Substitutions in a minibinder against a BLUF domain-containing protein

The starting design is an 84-residue minibinder that lays two helices and part of a sheet against a BLUF domain-containing protein from Brevundimonas sp.

Target: MAISLKTSPDALEQLIYVSIDTREVTNPIRAADILAEARRNNARDDITGVLTFTGGRFVQILEGRNDRLEDLLARLAVDHRHRDLNILERRTITHRDFQGWDMVSPRLARSQIDRLNILLNQTPTDLDAYVDLLAEAVHRQANALAEYGYDPREDAPDGQSAGSPTA

Starting design: MSKNYKVIIELKEDGETVIVRVYKKEGDEYVLVRKIKMDLYGFDLVIRLANWYRKKHPELSDDELIALGVELYIKAFGPDVSVQ

Modelled complex:
């Protein structure tokens, strides 16, 4: 008799990866355009996450369906703006820690940056502590902006508004 | 000619620090009203806020929208907001 164990094919995963930044940025508008492209790609694929930059390294936490994350990793593997991509941890989650953020880099105090570097250099990486620190920073930033009228739901690419049918 | 704001964006020699200078038109000249320091990701946040404002104010210039984004950034985080 075969035991039928079924898992959802759309189970959410969370991964953390590190790469070395090889960008040659001389224009901050160009840097913002590159980040905007990444956000559009993540919105298309229902990927949420956070990006930090410390010590010449990009560290990203990404959340999404397994197949979408695999597609993203394949694109990153051929992207000349990084090298030495290393997946530090990957896990199944039931809830997103960065819901509403297609990619965000929160403002961080020096002490938070120092703490993140300590956590990143542990073996194994304490992913829970790393995620908690960043999620708190993102929530504080979002809450501060919301007090002055910013609504991230209005910031998302509009794929379902009233512009579809014509009279 | 009808612009109320001008924005000058400078990347410092470290390749990571962005200075944003916002000028407001007063009479026949532009007067500096904001000088703010941030990293590339803080600047990305300002650009996201400007694009959020564009949805509400499609008639405004890029400089006017960035000036609005800078004002929201300062309101949320204070006038000493810079790369942390």
């Amino acid at each position: 008799m075969a035991i039928s164990l079924k898992t959802s094919p759309d189970a959410l995963e969370q991964l953390i990866y590190v790469s070395i930044d090889t960008r040659e940025v001389t224009n901050p508008i160009r840097a913002a355009d590159i980040l905007a492209e990444a956000r559009r790609n993540n919105a298309r694929d229902d990927i949420t996450g956070v990006l930090t930059f410390t010590g010449g390294r990009f560290v990203q936490i990404l959340e999404g369906r397994n197949d979408r994350l695999e597609d993203l990793l394949a694109r990153l593997a051929v992207d000349h703006r990084h090298r030495d991509l290393n997946i530090l941890e990957r896990r199944t989650i039931t809830h997103r820690d960065f819901q509403g953020w297609d990619m965000v880099s929160p403002r961080l105090a020096r002490s938070q940056i120092d703490r993140l570097n300590i956590l990143l250099n542990q073996t194994p990486t304490d992913l829970d502590a790393y995620v908690d620190l960043l999620a708190e920073a993102v929530h504080r930033q979002a809450n501060a902006l919301a007090e002055y009228g910013y609504d991230p739901r209005e910031d998302a690419p509009d794929g379902q508004s009233a512009g579809s049918p014509t009279a | 000619m009808s612009k109320n704001y001008k924005v000058i964006i400078e990347l410092k020699e470290d390749g990571e620090t962005v200075i944003v200078r916002v000028y407001k038109k007063e009479g026949d000249e532009y007067v500096l009203v904001r000088k703010i320091k941030m990293d590339l990701y803080g600047f990305d946040l300002v650009i996201r806020l400007a694009n959020w404002y564009r949805k509400k104010h499609p008639e405004l210039s890029d400089d006017e929208l960035i000036a609005l984004g800078v004002e929201l950034y300062i309101k949320a985080f204070g006038p000493d907001v810079s790369v942390q």

From the binder's first helix, Tyr41 packs against target Leu35, Leu51 and Phe53, and Phe43 against target Pro28 and Ile29. Binder Asp44 and Arg48 form salt bridges with target Arg39 and Asp155, respectively, while binder Leu49, Trp52 and the second helix gather around target Leu145, Tyr148 and Tyr150. All structures and outcomes here are computed predictions, unverified by measurement. Each design is compared with the parent, the best design so far.

1. Is D39N a predicted upgrade? No, more of a sidegrade. Neither aspartate nor asparagine keeps a steady contact with the target from this position in the third strand, so the parent stays.

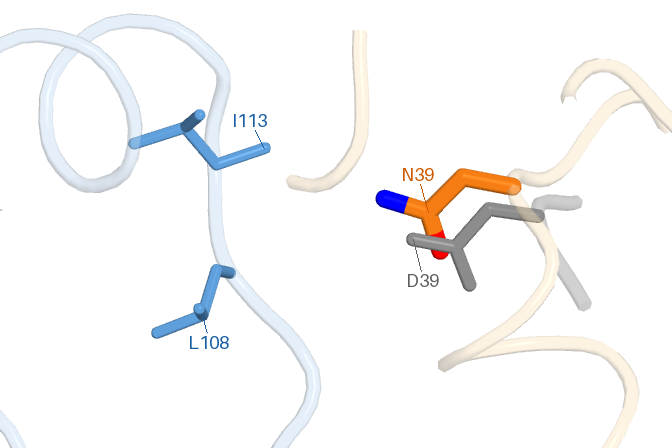
D39N near target Leu108 and Ile113, with the old side chain gray, the new one orange and target residues blue. These views use one predicted model apiece and draw its polar contacts as dashes; the text follows the consensus of the predictions, so the two can differ.

2. Gain, loss or no change from I9H? A predicted gain. Isoleucine in the first strand touches target Pro28 and Ile29, while histidine keeps only Ile29. Elsewhere, binder Glu16 reaches target Phe53 and binder Leu40 reaches target Ala31, although binder Arg48 loses a hydrogen bond. The benefit may come from these wider adjustments. I9H is carried forward.

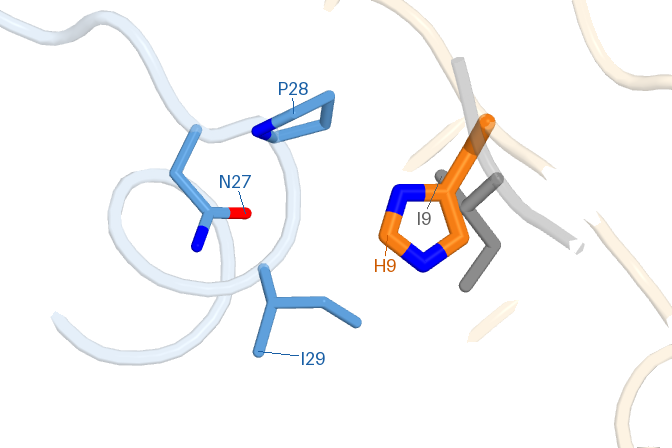
I9H beside target Asn27, Pro28 and Ile29.

3. Which direction does the predicted affinity move with L49K? Sharply downward. Leucine in the first helix rests against target Leu145 and Tyr150, and with lysine the binder cannot be placed reliably. Burying a charge in this hydrophobic patch is the likely cost.

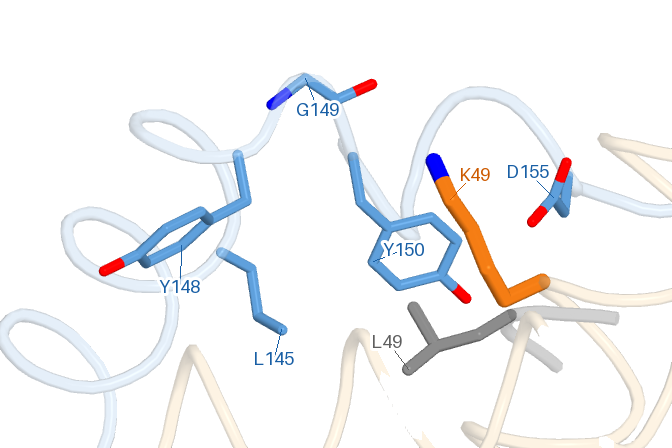
L49K among target Leu145, Tyr148 and Tyr150.

4. Is the binder expected to bind better with L11Y? No, worse. Leucine in the first strand covers target Val25, Thr26 and Pro28, whereas tyrosine meets Ile29. The binder shifts, and its His9, Glu16 and Val18 lose contacts, suggesting that the ring fits poorly in leucine's place.

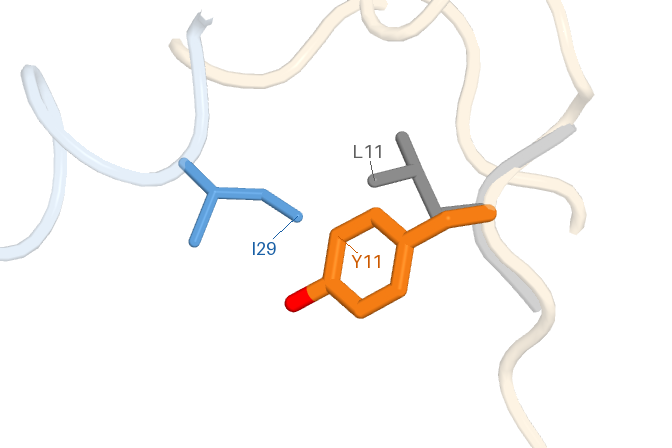
L11Y near target Ile29, with the old binder laid onto the new pose.

5. Is L40N an upgrade? No, a predicted downgrade. The leucine, in the loop before the first helix, lies against target Pro28 and Ala31. Asparagine finds no lasting partner and the pose shifts, probably because a polar amide cannot replace that nonpolar packing.

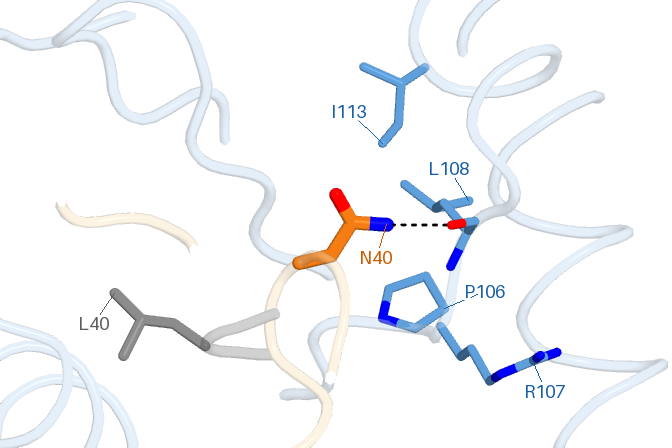
L40N with target Pro106, Arg107, Leu108 and Ile113, the old binder laid onto the new pose.

6. Gain, loss or no change from M1N? Essentially no predicted change. The binder's first residue has no stable contact with the target in either form, and the parent keeps methionine.

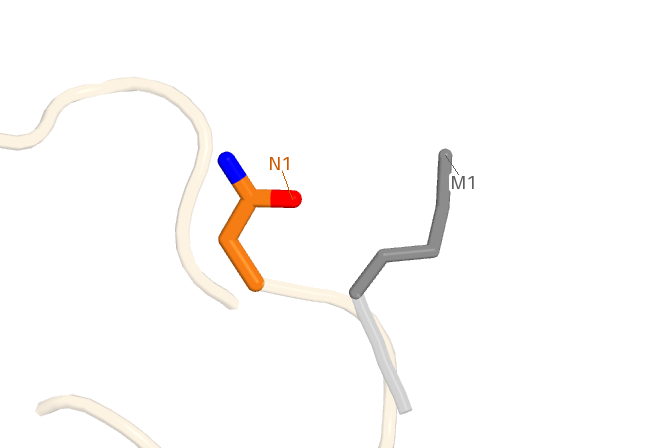
M1N, with no target residue close enough to draw.

7. Which way does the computed affinity move with F77Y? Downward. Phenylalanine in the second helix touches target Arg107, Gln141 and Leu145. Tyrosine retains only Arg107, and neighboring binder Ala76 loses target Ala144. The site seems to accommodate the added hydroxyl poorly.

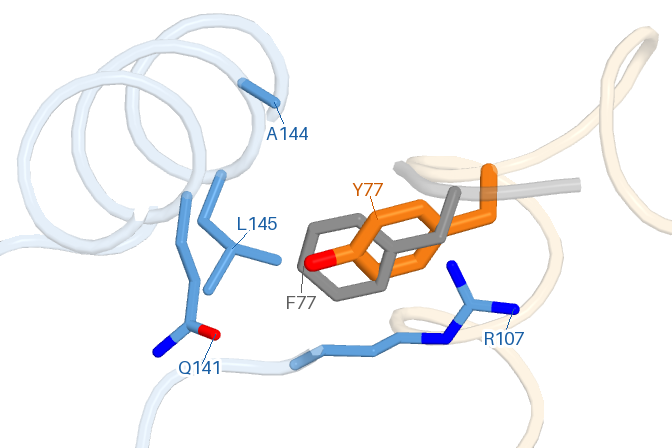
F77Y among target Arg107, Gln141, Ala144 and Leu145.

8. Does modelled binding improve with R48D? No, it worsens. Arginine in the first helix sits near target Arg39, so reversing its charge might seem helpful. Yet aspartate touches Arg39 without forming a salt bridge, the hydrogen bond to target Tyr150 disappears, and the binder shifts. Arginine's reach may outweigh the repulsion.

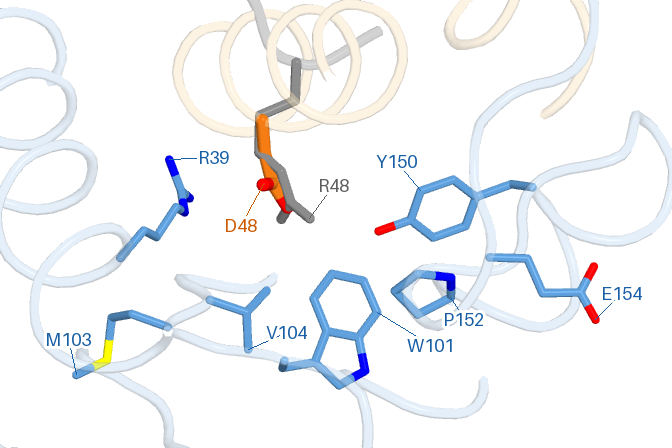
R48D with target Arg39, Trp101, Met103 and Tyr150.

9. Is N51F/K75L an upgrade? No, a large predicted downgrade. In the first helix, phenylalanine replaces an asparagine with no steady contact and only grazes target Gln160 and Ser161. In the second, leucine meets target Tyr148 as lysine does. Binder Leu40 loses target Ala31, but the contacts hardly explain so large a drop, and neither substitution can be singled out.

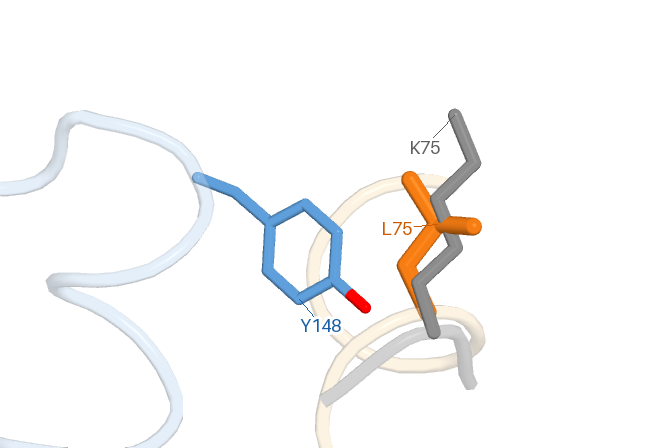
K75L beside target Tyr148.

10. Gain, loss or no change from Y73I? A computed gain. Tyrosine in the second helix only brushes target Arg107, while isoleucine packs against it. Binder Glu16 also gains hydrogen bonds to the backbone of target Gly55 and Gly56, although some packing is lost elsewhere. The smaller side chain may let the binder settle more favorably. Y73I joins I9H in the parent.

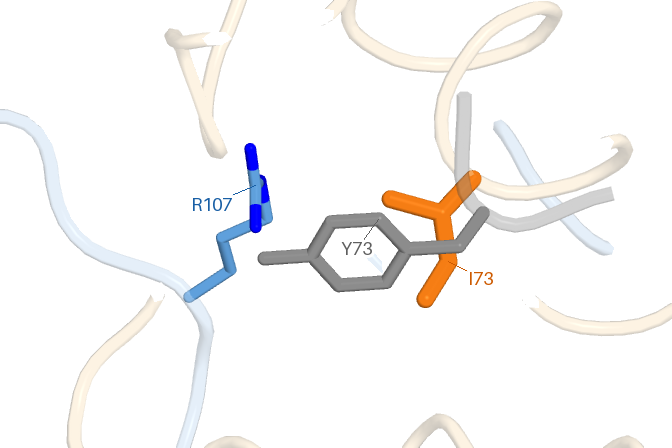
Y73I beside target Arg107.

11. Which direction does the predicted affinity take with G78W? Steeply downward. Glycine, in the loop after the second helix, has no steady target contact. Tryptophan reaches target Arg107, but binder Glu16 loses its hydrogen bond to target Gly56. The turn may need glycine's small size or backbone freedom.

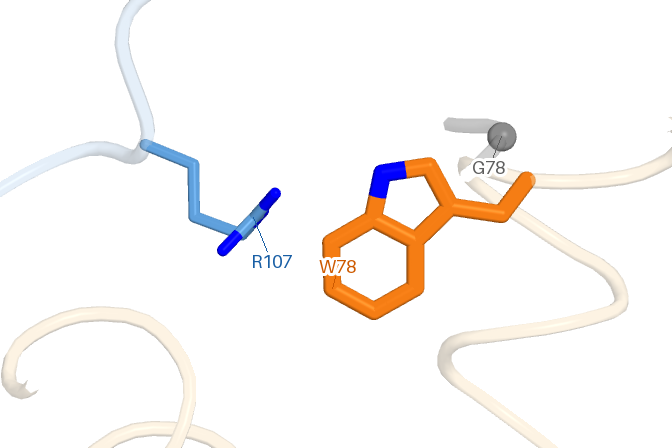
G78W beside target Arg107.

12. Is the binder predicted to bind better with F77R/V81F? No, far worse. Arginine gives up all of binder Phe77's packing against target Arg107, Gln141, Ala144 and Leu145. In the following loop, binder position 81 trades a backbone hydrogen bond to target Arg107 for contact with Ala109. Losing the aromatic anchor is a plausible cause, though the substitutions are not tested separately.

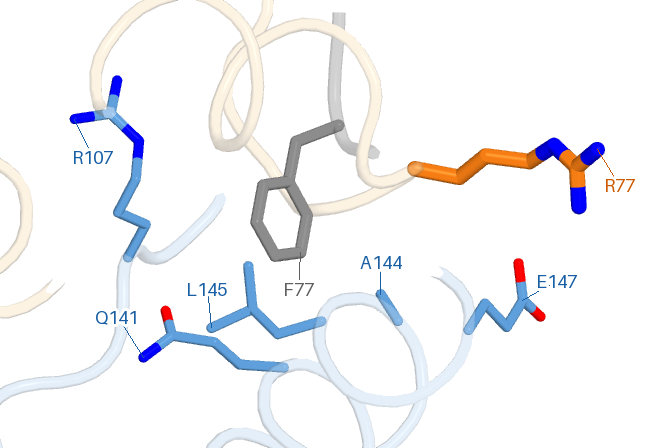
F77R with target Arg107, Gln141, Ala144 and Leu145.

13. Is F43L an upgrade? No, a modelled downgrade. Both side chains reach target Pro28 and Ile29 from the first helix, so the local contacts do not explain it. Binder Phe77 loses target Arg107, hinting that the larger ring helps seat the wider interface.

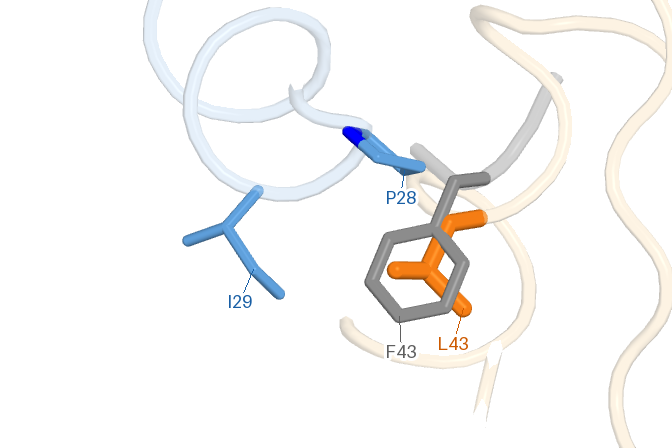
F43L against target Pro28 and Ile29.

14. Gain, loss or no change from K75F/V81P? A large predicted loss. Binder position 75 keeps its packing against target Tyr148 and adds a backbone hydrogen bond, while proline at 81 loses the backbone hydrogen bond to target Arg107. Proline may distort the loop, but either substitution could be responsible.

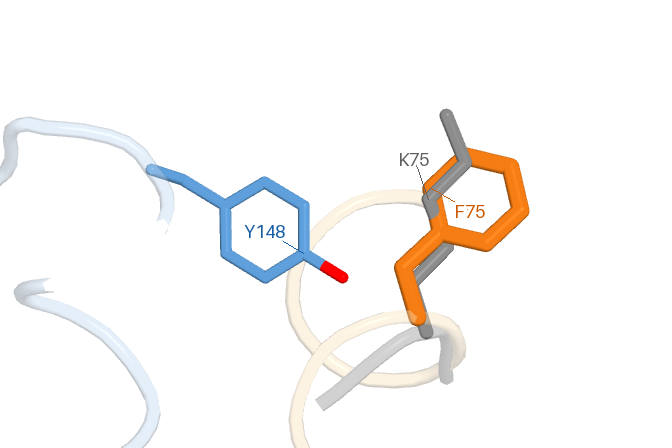
K75F beside target Tyr148.

15. Which way does the expected affinity move with M38E/D39N? Upward. Both third-strand positions only skim the target in the parent. Now binder Glu38 forms a salt bridge with target Arg107, binder Asn39 hydrogen bonds to the backbone of target Phe53, and binder Leu40 also meets Phe53. D39N alone is neutral in the starting design, which points toward the salt bridge, but the parent has since changed and the two may cooperate. Both are carried forward.

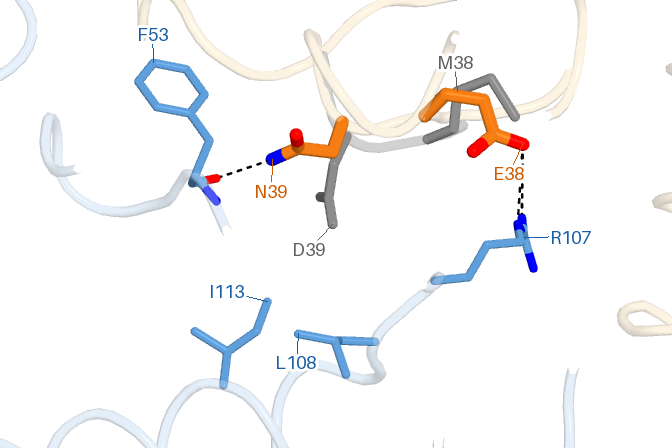
M38E/D39N with target Phe53, Arg107, Leu108 and Ile113.

16. Is modelled binding better with Y41I/F43Q? No, far worse. In the first helix, isoleucine keeps tyrosine's partners, including target Leu35, Leu51, Phe53 and Phe58, while glutamine holds target Pro28 but loses Ile29. Binder Asp44 and Trp52 also lose contacts. Removing both rings probably leaves these hydrophobic surfaces less well covered, though each substitution's share is unknown.

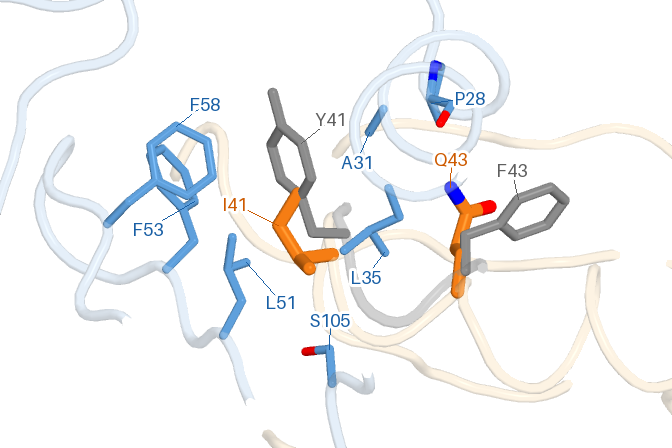
Y41I/F43Q among target Pro28, Leu35, Leu51, Phe53 and Phe58.

17. Is L49M/K75P an upgrade? No, a large predicted downgrade. Methionine keeps leucine's contact with target Tyr150 and adds Leu145. Proline scarcely reaches target Tyr148, losing lysine's packing and backbone hydrogen bond. It may also disrupt the second helix, although its effect is not isolated.

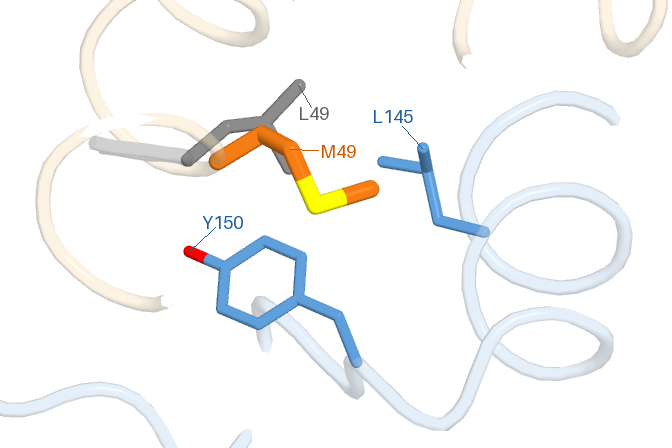
L49M beside target Leu145 and Tyr150.

18. Gain, loss or no change from N39Y/L72M? A predicted loss. Tyrosine exchanges asparagine's hydrogen bond to target Phe53 for packing against Ile113, and binder Leu40 loses Phe53 too. Methionine in the second helix keeps target Leu145 and Tyr148 and adds Tyr150. The losses at Phe53 may outweigh the new packing, but either substitution could contribute.

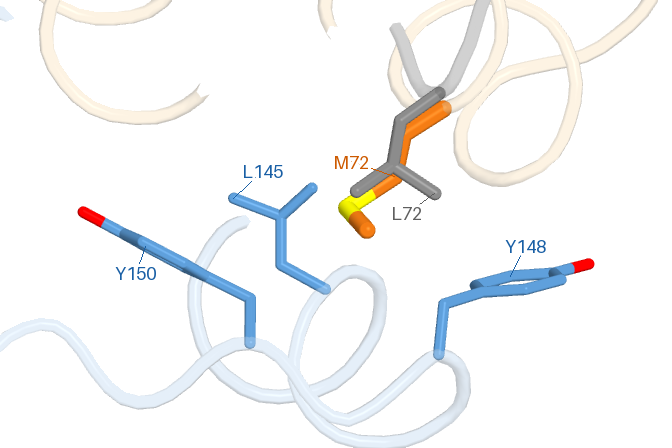
L72M among target Leu145, Tyr148 and Tyr150.

The best design carries I9H/M38E/D39N/Y73I. It is predicted to bind far better than the starting design, with a confidently modelled interface.

Final design: MSKNYKVIHELKEDGETVIVRVYKKEGDEYVLVRKIKENLYGFDLVIRLANWYRKKHPELSDDELIALGVELIIKAFGPDVSVQ

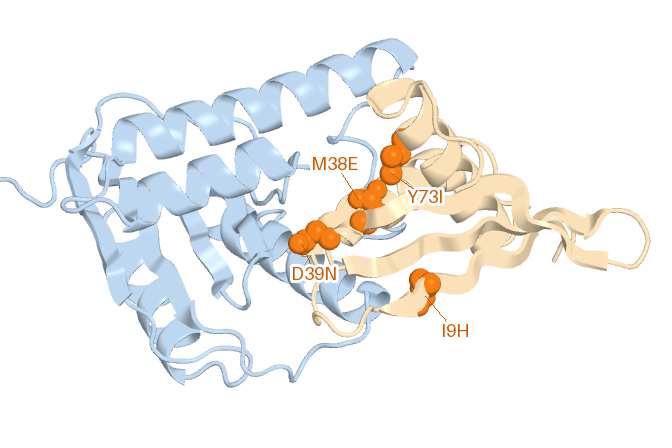
The final complex, with the target pale blue, the binder pale orange and side chains that differ from the start as orange spheres.

The predictions favor a binder that covers two hydrophobic regions of this target. Binder Leu11, Leu40, Tyr41 and Phe43 serve the region around target Pro28, Leu35 and Phe53, with leucines preferred at 11 and 40 and rings at 43 and possibly 41. Binder Leu49, Trp52, Leu72 and Phe77 serve the region around target Leu145 and Tyr150, which favors a nonpolar side chain at 49 and a plain phenyl ring at 77. Around these, the favored binder has His9, a compact Ile73, Glu38 paired with target Arg107, Glu16 and Asn39 bonding to the target's backbone, and a long Arg48.

The predictions disfavor charged or polar replacements at binder positions 40, 49 and 77, bulky rings at 11 and 78, and aspartate at 48. Every pair that replaces binder Lys75, including both that introduce proline, also fares poorly. An added contact is no assurance of better predicted binding when existing packing or hydrogen bonds are lost with it.